Researcher: The target is a DUF4777 domain-containing protein from Glossina, possibly just one domain of it: MPVKVSKQIKDVVMRSLKELREPASYAVIVNHIADKTGIHPEVITMWTPRALNTFIQHGFVEKIEDKYQLAQSGRDAQASSDRS

The starting binder is a nanobody, numbered sequentially along its chain: QVQLVETGGGLVQTGGSLRLSCKASGRTFSLYNMGWFRQAPGKERDFVAKINWSGRTITYADSVKGRFTISRDNASNMVYLLMNNLKPEDTAVYYCAADRYVVTAGGDLVRKTYWGQGTQVTVSS

A model of the two together, with the target as the first chain:
């Protein structure tokens, strides 16, 4: 069964990465989303790996060892937004 | 799907206490965020209290904070609302609510909310 990753789901995952502001393991990301949204982890785990992989493929996120973080361009954009 | 049945309503004097119970049918109760709402005659349905799926996050309306306590028991599929120091303003039909998020075939998050039939609470002066 194909599982699509909508813009809404991508936005939830991306927001979590921006709010964490540091490299985070998969478990930390899932827990952060669950705490902020009230979505149960069983639902979050259905789509989070695919969203992260999509971001990696398009250069928005990088995975180093077992942790995920925004790619340099995304960190630069976030730093500029924080100063505005 | 979940079905919700409230019990424990009744007539009570000002300053009294009641405990409302909500029995949820179904094997996925632990996936649901649970809450209580109330509706007085001629008014909109108002939020009272909610407790998330894990039980770690609890929120109360300002008007009941310090007097009401929400709790859940996942082993028995029950949600409770302990109401202390009741006031005439607390008179209403109390509804149990359950919600969860699901993912559509299109990949969208949809919040599904289920309601009980309600139980009457009447606080006399």
């Amino acid at each position: 069964m194909p599982v699509k990753v909508s813009k809404q789901i991508k936005d939830v995952v991306m927001r979590s990465l921006k709010e964490l502001r540091e490299p985070a393991s998969y478990a930390v990301i899932v827990n952060h989303i669950a705490d902020k949204t009230g979505i149960h982890p069983e639902v979050i785990t259905m789509w989070t790996p695919r969203a992260l992989n999509t971001f990696i493929q398009h250069g928005f996120v990088e995975k180093i060892e077992d942790k995920y973080q925004l790619a340099q361009s995304g960190r630069d954009a976030q730093a500029s937004s924080d100063r505005s | 799907q979940v079905q919700l049945v409230e019990t424990g309503g009744g007539l009570v004097q000002t300053g009294g206490s009641l405990r409302l119970s909500c029995k949820a049918s179904g094997r996925t109760f632990s996936l649901y965020n649970m809450g209580w709402f109330r509706q007085a005659p001629g008014k909109e349905r108002d939020f009272v209290a909610k407790i998330n799926w894990s039980g770690r996050t609890i929120t109360y309306a300002d008007s009941v904070k310090g007097r009401f306590t929400i709790s859940r028991d996942n082993a028995s599929n029950m949600v409770y609302l302990l109401m202390n120091n009741l006031k005439p303003e607390d008179t209403a039909v109390y509804y149990c609510a359950a919600d969860r998020y699901v993912v559509t075939a299109g990949g969208d998050l949809v919040r599904k909310t289920y309601w009980g039939q309600g139980t009457q609470v009447t606080v006399s002066s």

Modeller: All structures and binding effects here are computed, not measured.

Researcher: The first round makes the substitution N33->K in the binder's CDR1, where the asparagine hydrogen-bonds to the backbone of target G38. Could that cost the binder some of its grip?

Modeller: Yes, the predicted grip loosens, and the variant has no reliable docking position. Lysine is probably too long to reproduce that close-range hydrogen bond. The starting design remains the baseline.

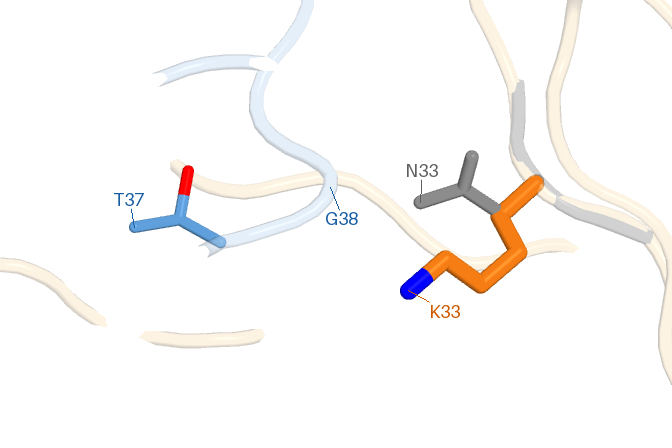
N33->K near target T37 and G38, overlaid on the earlier design's pose, with the old side chain gray, the new one orange and target residues blue. Each close-up shows one of several predicted models, with close polar atoms joined by dashes; only those that persist from model to model count as bonds in the text.

Researcher: In CDR3, Y101 rests against target I39, while V103 grazes target I9, V43 and W47. With Y101->D and V103->L, would the complex be more or less stable?

Modeller: Less stable in the prediction, with no trustworthy pose, so neither is kept. A carboxylate is a poor partner for isoleucine, and leucine may fit differently from valine, but their effects can't be separated.

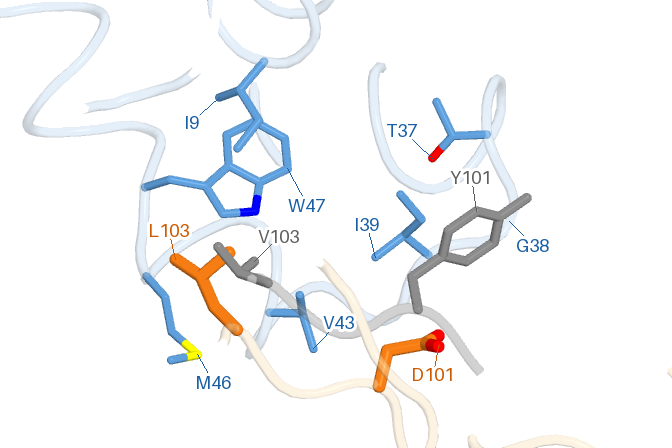
Y101->D and V103->L with target I9, I39, V43 and W47.

Researcher: Also in CDR3, the backbones of G107 and L109 hydrogen-bond to target S6 and Q8, respectively. L109 packs against target Q8, I9, I39 and W47 too. Do you estimate that G107->W with L109->V strengthens, weakens or preserves binding?

Modeller: Weakens, by this estimate, and the pair is dropped. The binding arrangement becomes uncertain. Valine may fall short of that hydrophobic patch, or tryptophan may strain the loop.

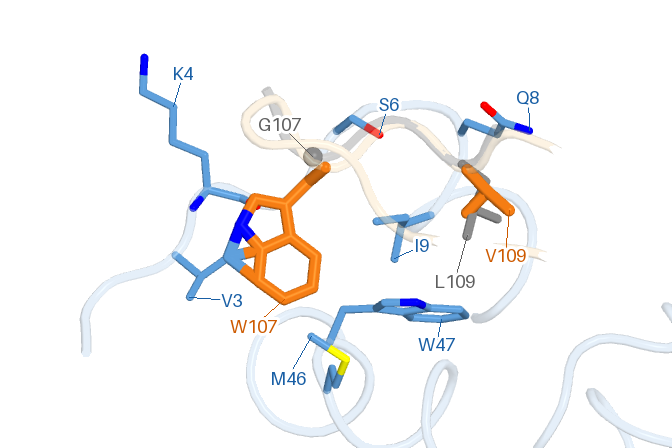
G107->W and L109->V with target S6, Q8, I9 and W47.

Researcher: Could Y101->L with D108->A boost binding? They replace the ring on target I39 and a CDR3 aspartate that only brushes target S6 and Q8.

Modeller: No, predicted binding falls, no dependable complex emerges, and the baseline stands. Leucine is hydrophobic but may not replace a flat ring, though the alanine could also be responsible.

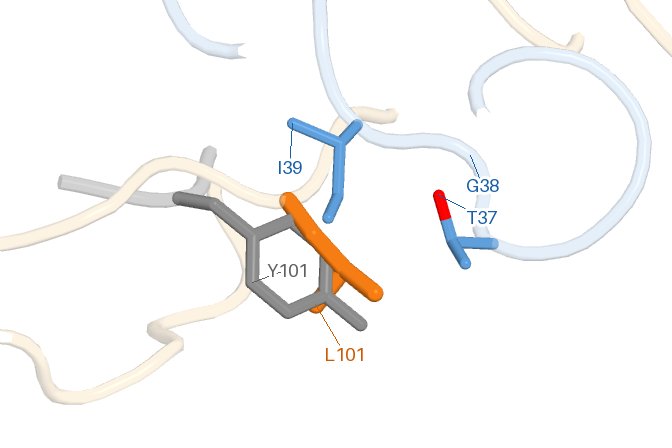
Y101->L with target T37, G38 and I39.

Researcher: Is there any binding benefit from G107->W with D108->I? The glycine has the backbone bond to target S6, and the aspartate lies lightly against target S6 and Q8.

Modeller: No predicted benefit and no harm, so the baseline stays. The S6 bond goes, but W107 packs against target W47, perhaps compensating. I108 skims target Q8, and binder L31 gains contact with target E42. Since tryptophan can be accommodated here, L109->V becomes the likelier suspect in the earlier pair.

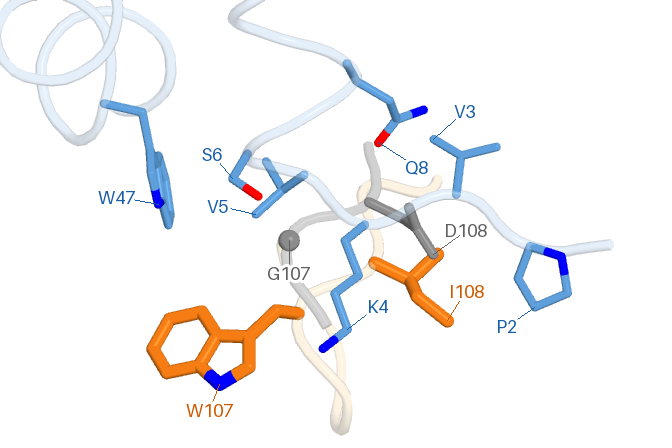
G107->W and D108->I with target K4, S6, Q8 and W47.

Researcher: Rate Y101->N alone, replacing the ring that lies on target I39: helps, hurts or neutral?

Modeller: It hurts predicted binding and is discarded. The nanobody no longer has a well-defined place on the target. A small polar amide probably can't cover the isoleucine as tyrosine does.

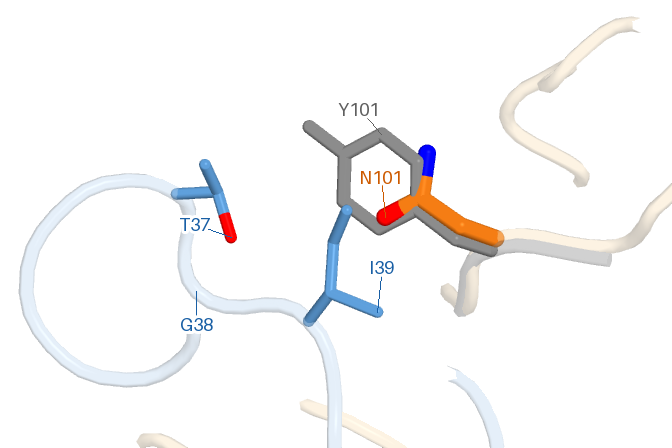
Y101->N with target T37, G38 and I39.

Researcher: A105 in CDR3 makes only glancing contact with target K4. Could A105->V loosen the grip?

Modeller: No, the modelled grip stays about as before, and the baseline is unchanged. Valine touches K4 just as lightly, so its extra methyl groups seem to find nothing to bury.

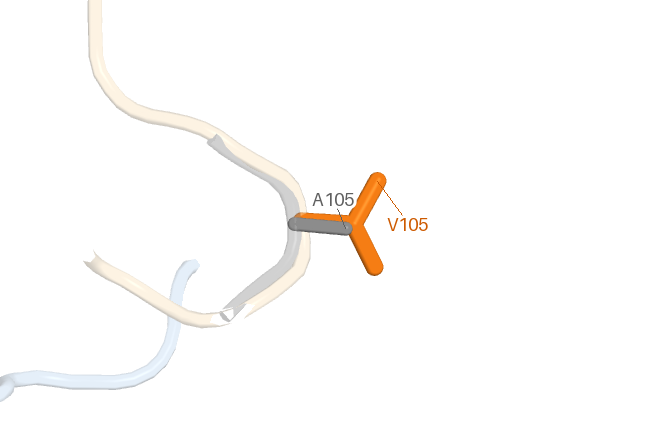
A105->V, with no target residue close enough to be drawn.

Researcher: N33 bonds to the backbone of target G38, and G106 in CDR3 just reaches target K4 and S6. Would N33->G with G106->L make the complex more or less stable?

Modeller: Less stable, as computed, with no convincing pose, so both are left behind. Glycine has no side chain to make the G38 bond. That is a plausible cause, although leucine may also restrict CDR3.

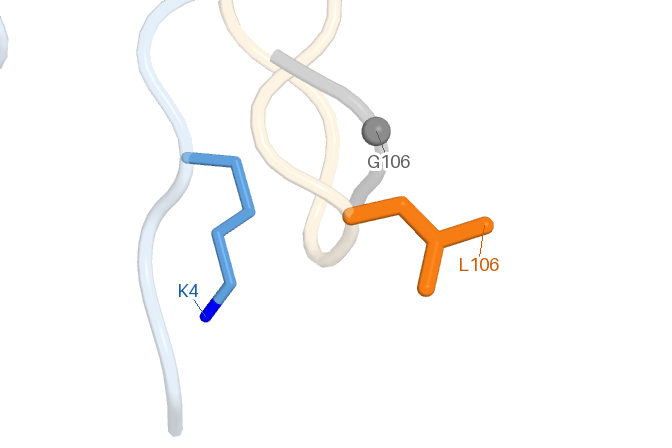
G106->L with target K4.

Researcher: N52 in CDR2 has no consistent contact with the target, and D108 only grazes target S6 and Q8. What's your estimate for N52->L with D108->N: stronger, weaker or preserved binding?

Modeller: Stronger, by this estimate, and the pair becomes the baseline. L52 packs against target G38, as binder Y101 now does too, while N108 remains peripheral. Glycine leaves its backbone exposed for other side chains to cover, which may explain the gain, but removing the charge at binder position 108 could also contribute.

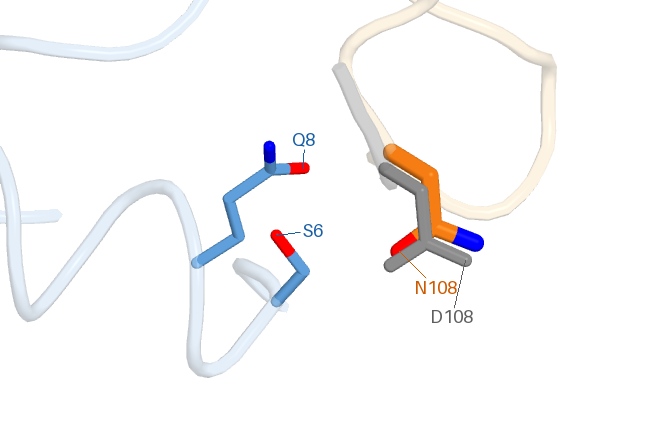
D108->N with target S6 and Q8.

Researcher: In this baseline, L109 packs against target Q8, I9 and I39, and its backbone bonds to Q8. Could L109->I boost binding?

Modeller: Yes, the predicted boost is large, and it joins the baseline. Isoleucine keeps the same contacts, and the gains appear elsewhere. Binder V103 packs against target V43 and M46, and R56 in CDR2 makes a salt bridge with target D35. Branching closer to the backbone may steady CDR3 and seat the whole nanobody better.

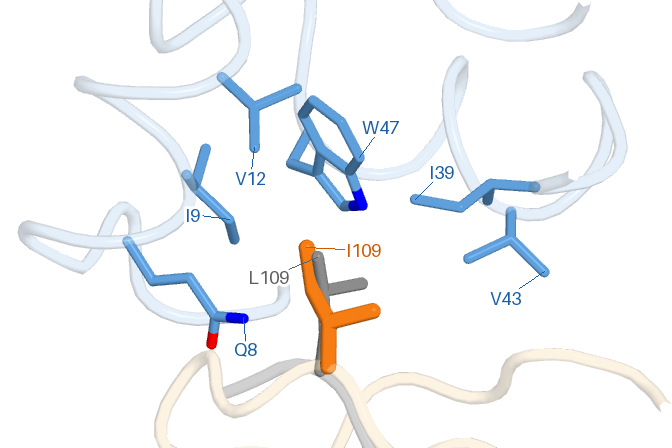
L109->I with target Q8, I9, V12, I39, V43 and W47.

Researcher: Y101 now covers target G38 and I39, and V103 sits against target V3, V43, M46 and W47. Any binding benefit from Y101->S with V103->I?

Modeller: None, the pair is a large predicted liability and isn't kept. I103 retains valine's partners, but S101 holds only I39. Binder R111 gains a hydrogen bond to the backbone of target T37, while the R56 salt bridge and a backbone bond between binder A105 and target K4 are lost. I suspect the missing ring, though the substitutions aren't separated.

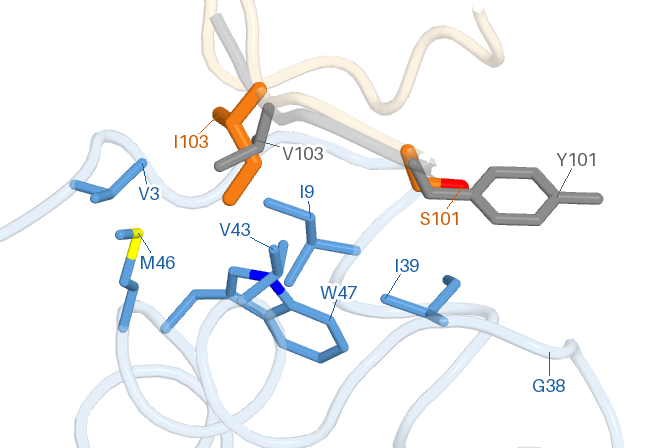
Y101->S and V103->I with target V3, G38, I39, V43, M46 and W47.

Researcher: How would you rate Y101->D by itself, in place of the tyrosine on target G38 and I39?

Modeller: It hurts badly in the prediction, so tyrosine stays. Aspartate touches I39 but not G38. The R111 bond to target T37 appears again, but binder W53 in CDR2 leaves target G38, V103 leaves target V43, and the R56 salt bridge breaks. The ring seems to support contacts well beyond its own.

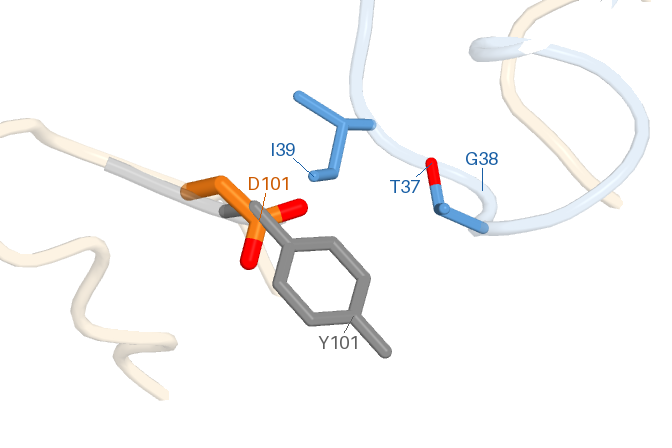
Y101->D with target T37, G38 and I39.

Researcher: I109 has a backbone bond to target Q8 and packs against target Q8, I9 and I39. Could I109->E cost the binder some grip?

Modeller: Yes, the predicted grip loosens sharply, and no credible pose remains. Glutamate has the same backbone groups, but burying its charge against the target's isoleucines is probably costly. The baseline keeps I109.

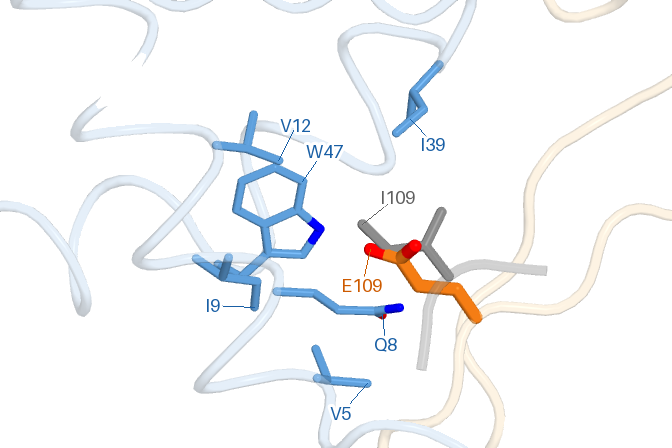
I109->E with target Q8, I9, V12, I39 and W47.

Researcher: N33 bonds to the backbone of target G38, and L52 packs on the same residue. With N33->D and L52->S, is the complex more or less stable?

Modeller: Much less stable in the model, with the docking unresolved, so neither carries forward. Aspartate resembles asparagine in shape but lacks its side-chain hydrogen-bond donor, and serine offers little packing surface. Either could undo the hold on G38.

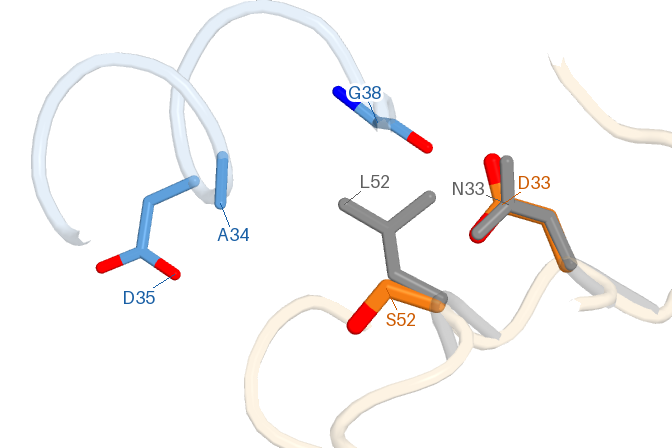
N33->D and L52->S near target A34, D35 and G38, overlaid on the earlier design's pose.

Researcher: L31 in CDR1 lies against target H40 and E42, while G106 brushes target K4 and S6. Would you expect L31->R with G106->Q to strengthen, weaken or preserve binding?

Modeller: Strengthen, by this estimate, and both enter the baseline. R31 keeps leucine's packing partners and adds a salt bridge to E42. Q106 stays marginal, and binder W53 loses contact with target G38. Arginine's long chain and positive tip seem well suited to this spot, though its share of the gain isn't isolated.

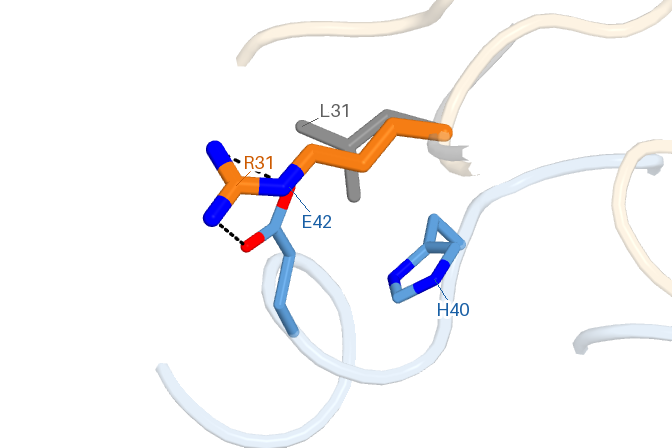
L31->R with target H40 and E42.

Researcher: Could Y101->N with A105->Y boost binding? Y101 packs on target G38 and I39, and A105 has a backbone-to-backbone hydrogen bond with target K4.

Modeller: No, predicted binding drops steeply, and the baseline holds. Y105 keeps the K4 bond and reaches target M1, but N101 retains only I39, and binder W53 comes off target A34. Y101->N was unfavorable alone in the starting design, which makes it the likelier cause.

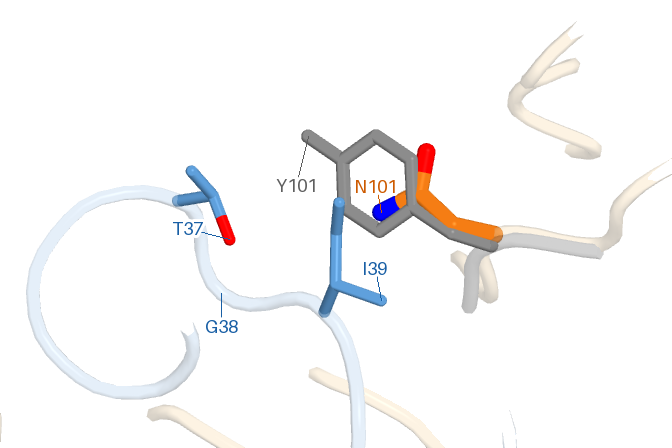
Y101->N with target T37, G38 and I39.

Researcher: N33 now both packs on target G38 and bonds to its backbone, whereas N108 hardly meets target Q8. Any benefit from N33->L with N108->Y?

Modeller: None. The prediction is far worse, with no reliable placement, and both are dropped. Leucine is close to asparagine in size but can't make the side-chain hydrogen bond. That fits the other replacements of N33, although the tyrosine's bulk may matter too.

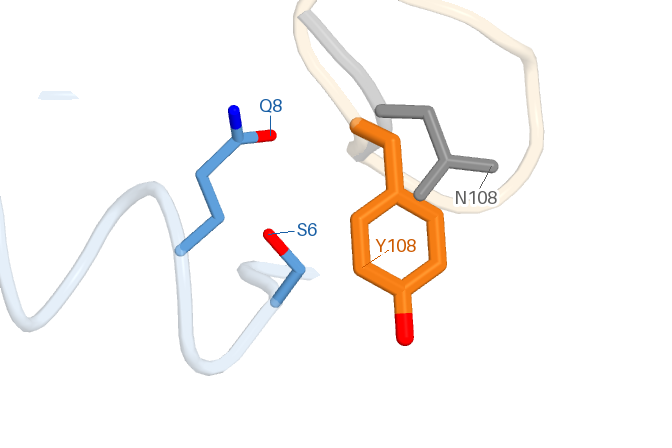
N108->Y with target S6 and Q8.

Researcher: Rate Y101->W, which swaps the ring on target G38 and I39 for a larger one: helps, hurts or neutral?

Modeller: It hurts predicted binding severely, so Y101 remains. Tryptophan contacts I39 but not G38, although binder W53 regains G38 and I109 gains packing on target I9. Being aromatic apparently isn't enough. Tyrosine's particular shape, or perhaps its hydroxyl, seems to matter.

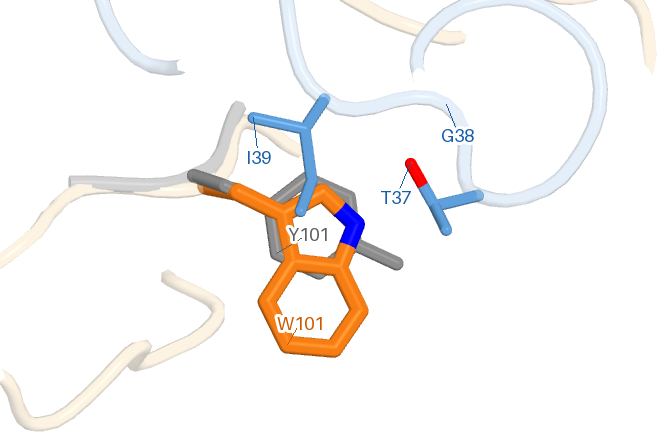
Y101->W with target T37, G38 and I39.

Researcher: Could Y101->E with A105->V loosen the grip? The old residues supply the packing on target G38 and I39 and the backbone bond to target K4, respectively.

Modeller: Yes, the modelled grip loosens greatly, and neither is adopted. E101 keeps only I39, and V105 loses the bond and merely skims K4. Losing tyrosine is probably costly again. Valine was neutral in the starting design, but that design lacked the K4 bond, so it may not be harmless here.

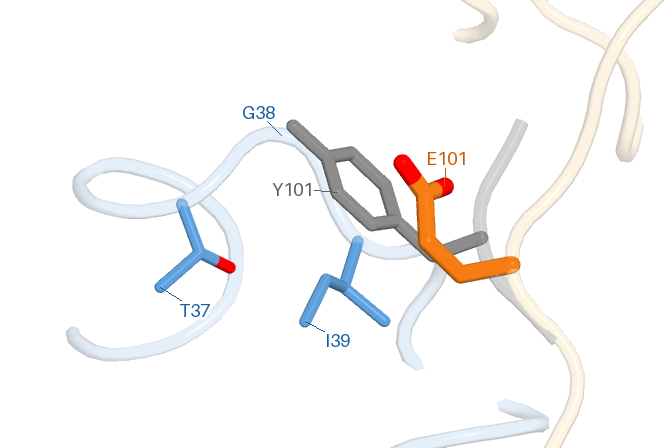
Y101->E with target T37, G38 and I39.

Researcher: Which design comes out best overall?

Modeller: The baseline carrying L31->R, N52->L, G106->Q, D108->N and L109->I. It is predicted to bind far better than the starting design, and its interface is modelled with confidence.

Its sequence is: QVQLVETGGGLVQTGGSLRLSCKASGRTFSRYNMGWFRQAPGKERDFVAKILWSGRTITYADSVKGRFTISRDNASNMVYLLMNNLKPEDTAVYYCAADRYVVTAQGNIVRKTYWGQGTQVTVSS

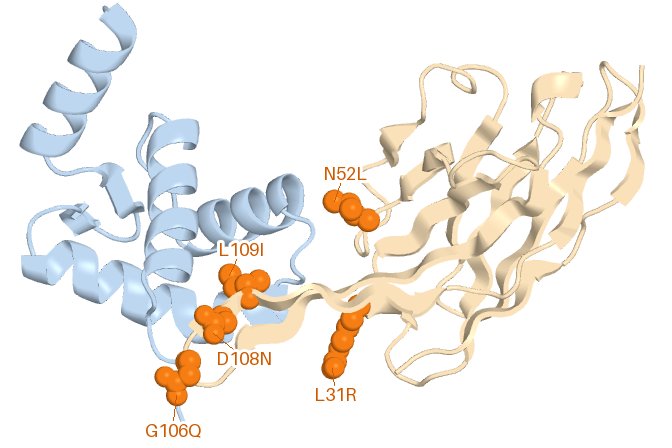
The whole final complex, with the target pale blue, the binder pale orange and the side chains that differ from the start shown as orange spheres.

Researcher: So what does this target want from a binder?

Modeller: The predictions favor a close fit around the target's G38 and I39 loop. Binder N33 provides a short amide for the backbone hydrogen bond, L52 adds nonpolar cover, and Y101 lies across both residues. Every variant replacing N33 or Y101 has weaker predicted binding, though many carry a second substitution.

On the target's hydrophobic surface, the predictions favor branched nonpolar side chains: isoleucine over leucine at binder position 109, against target Q8 and I39, and V103 against target V3, V43, M46 and W47. The backbones of binder A105, G107 and I109 add hydrogen bonds to target K4, S6 and Q8. Binder R31 and R56 meet the target's acidic E42 and D35, while W53 packs on target A34, H40 and P41.

The side chains at binder positions 105 to 108 look more forgiving, though none is shown to help on its own. The predictions argue against putting a negative charge at 101 or 109, giving up the amide at 33, or exchanging Y101 for either a smaller side chain or a larger ring.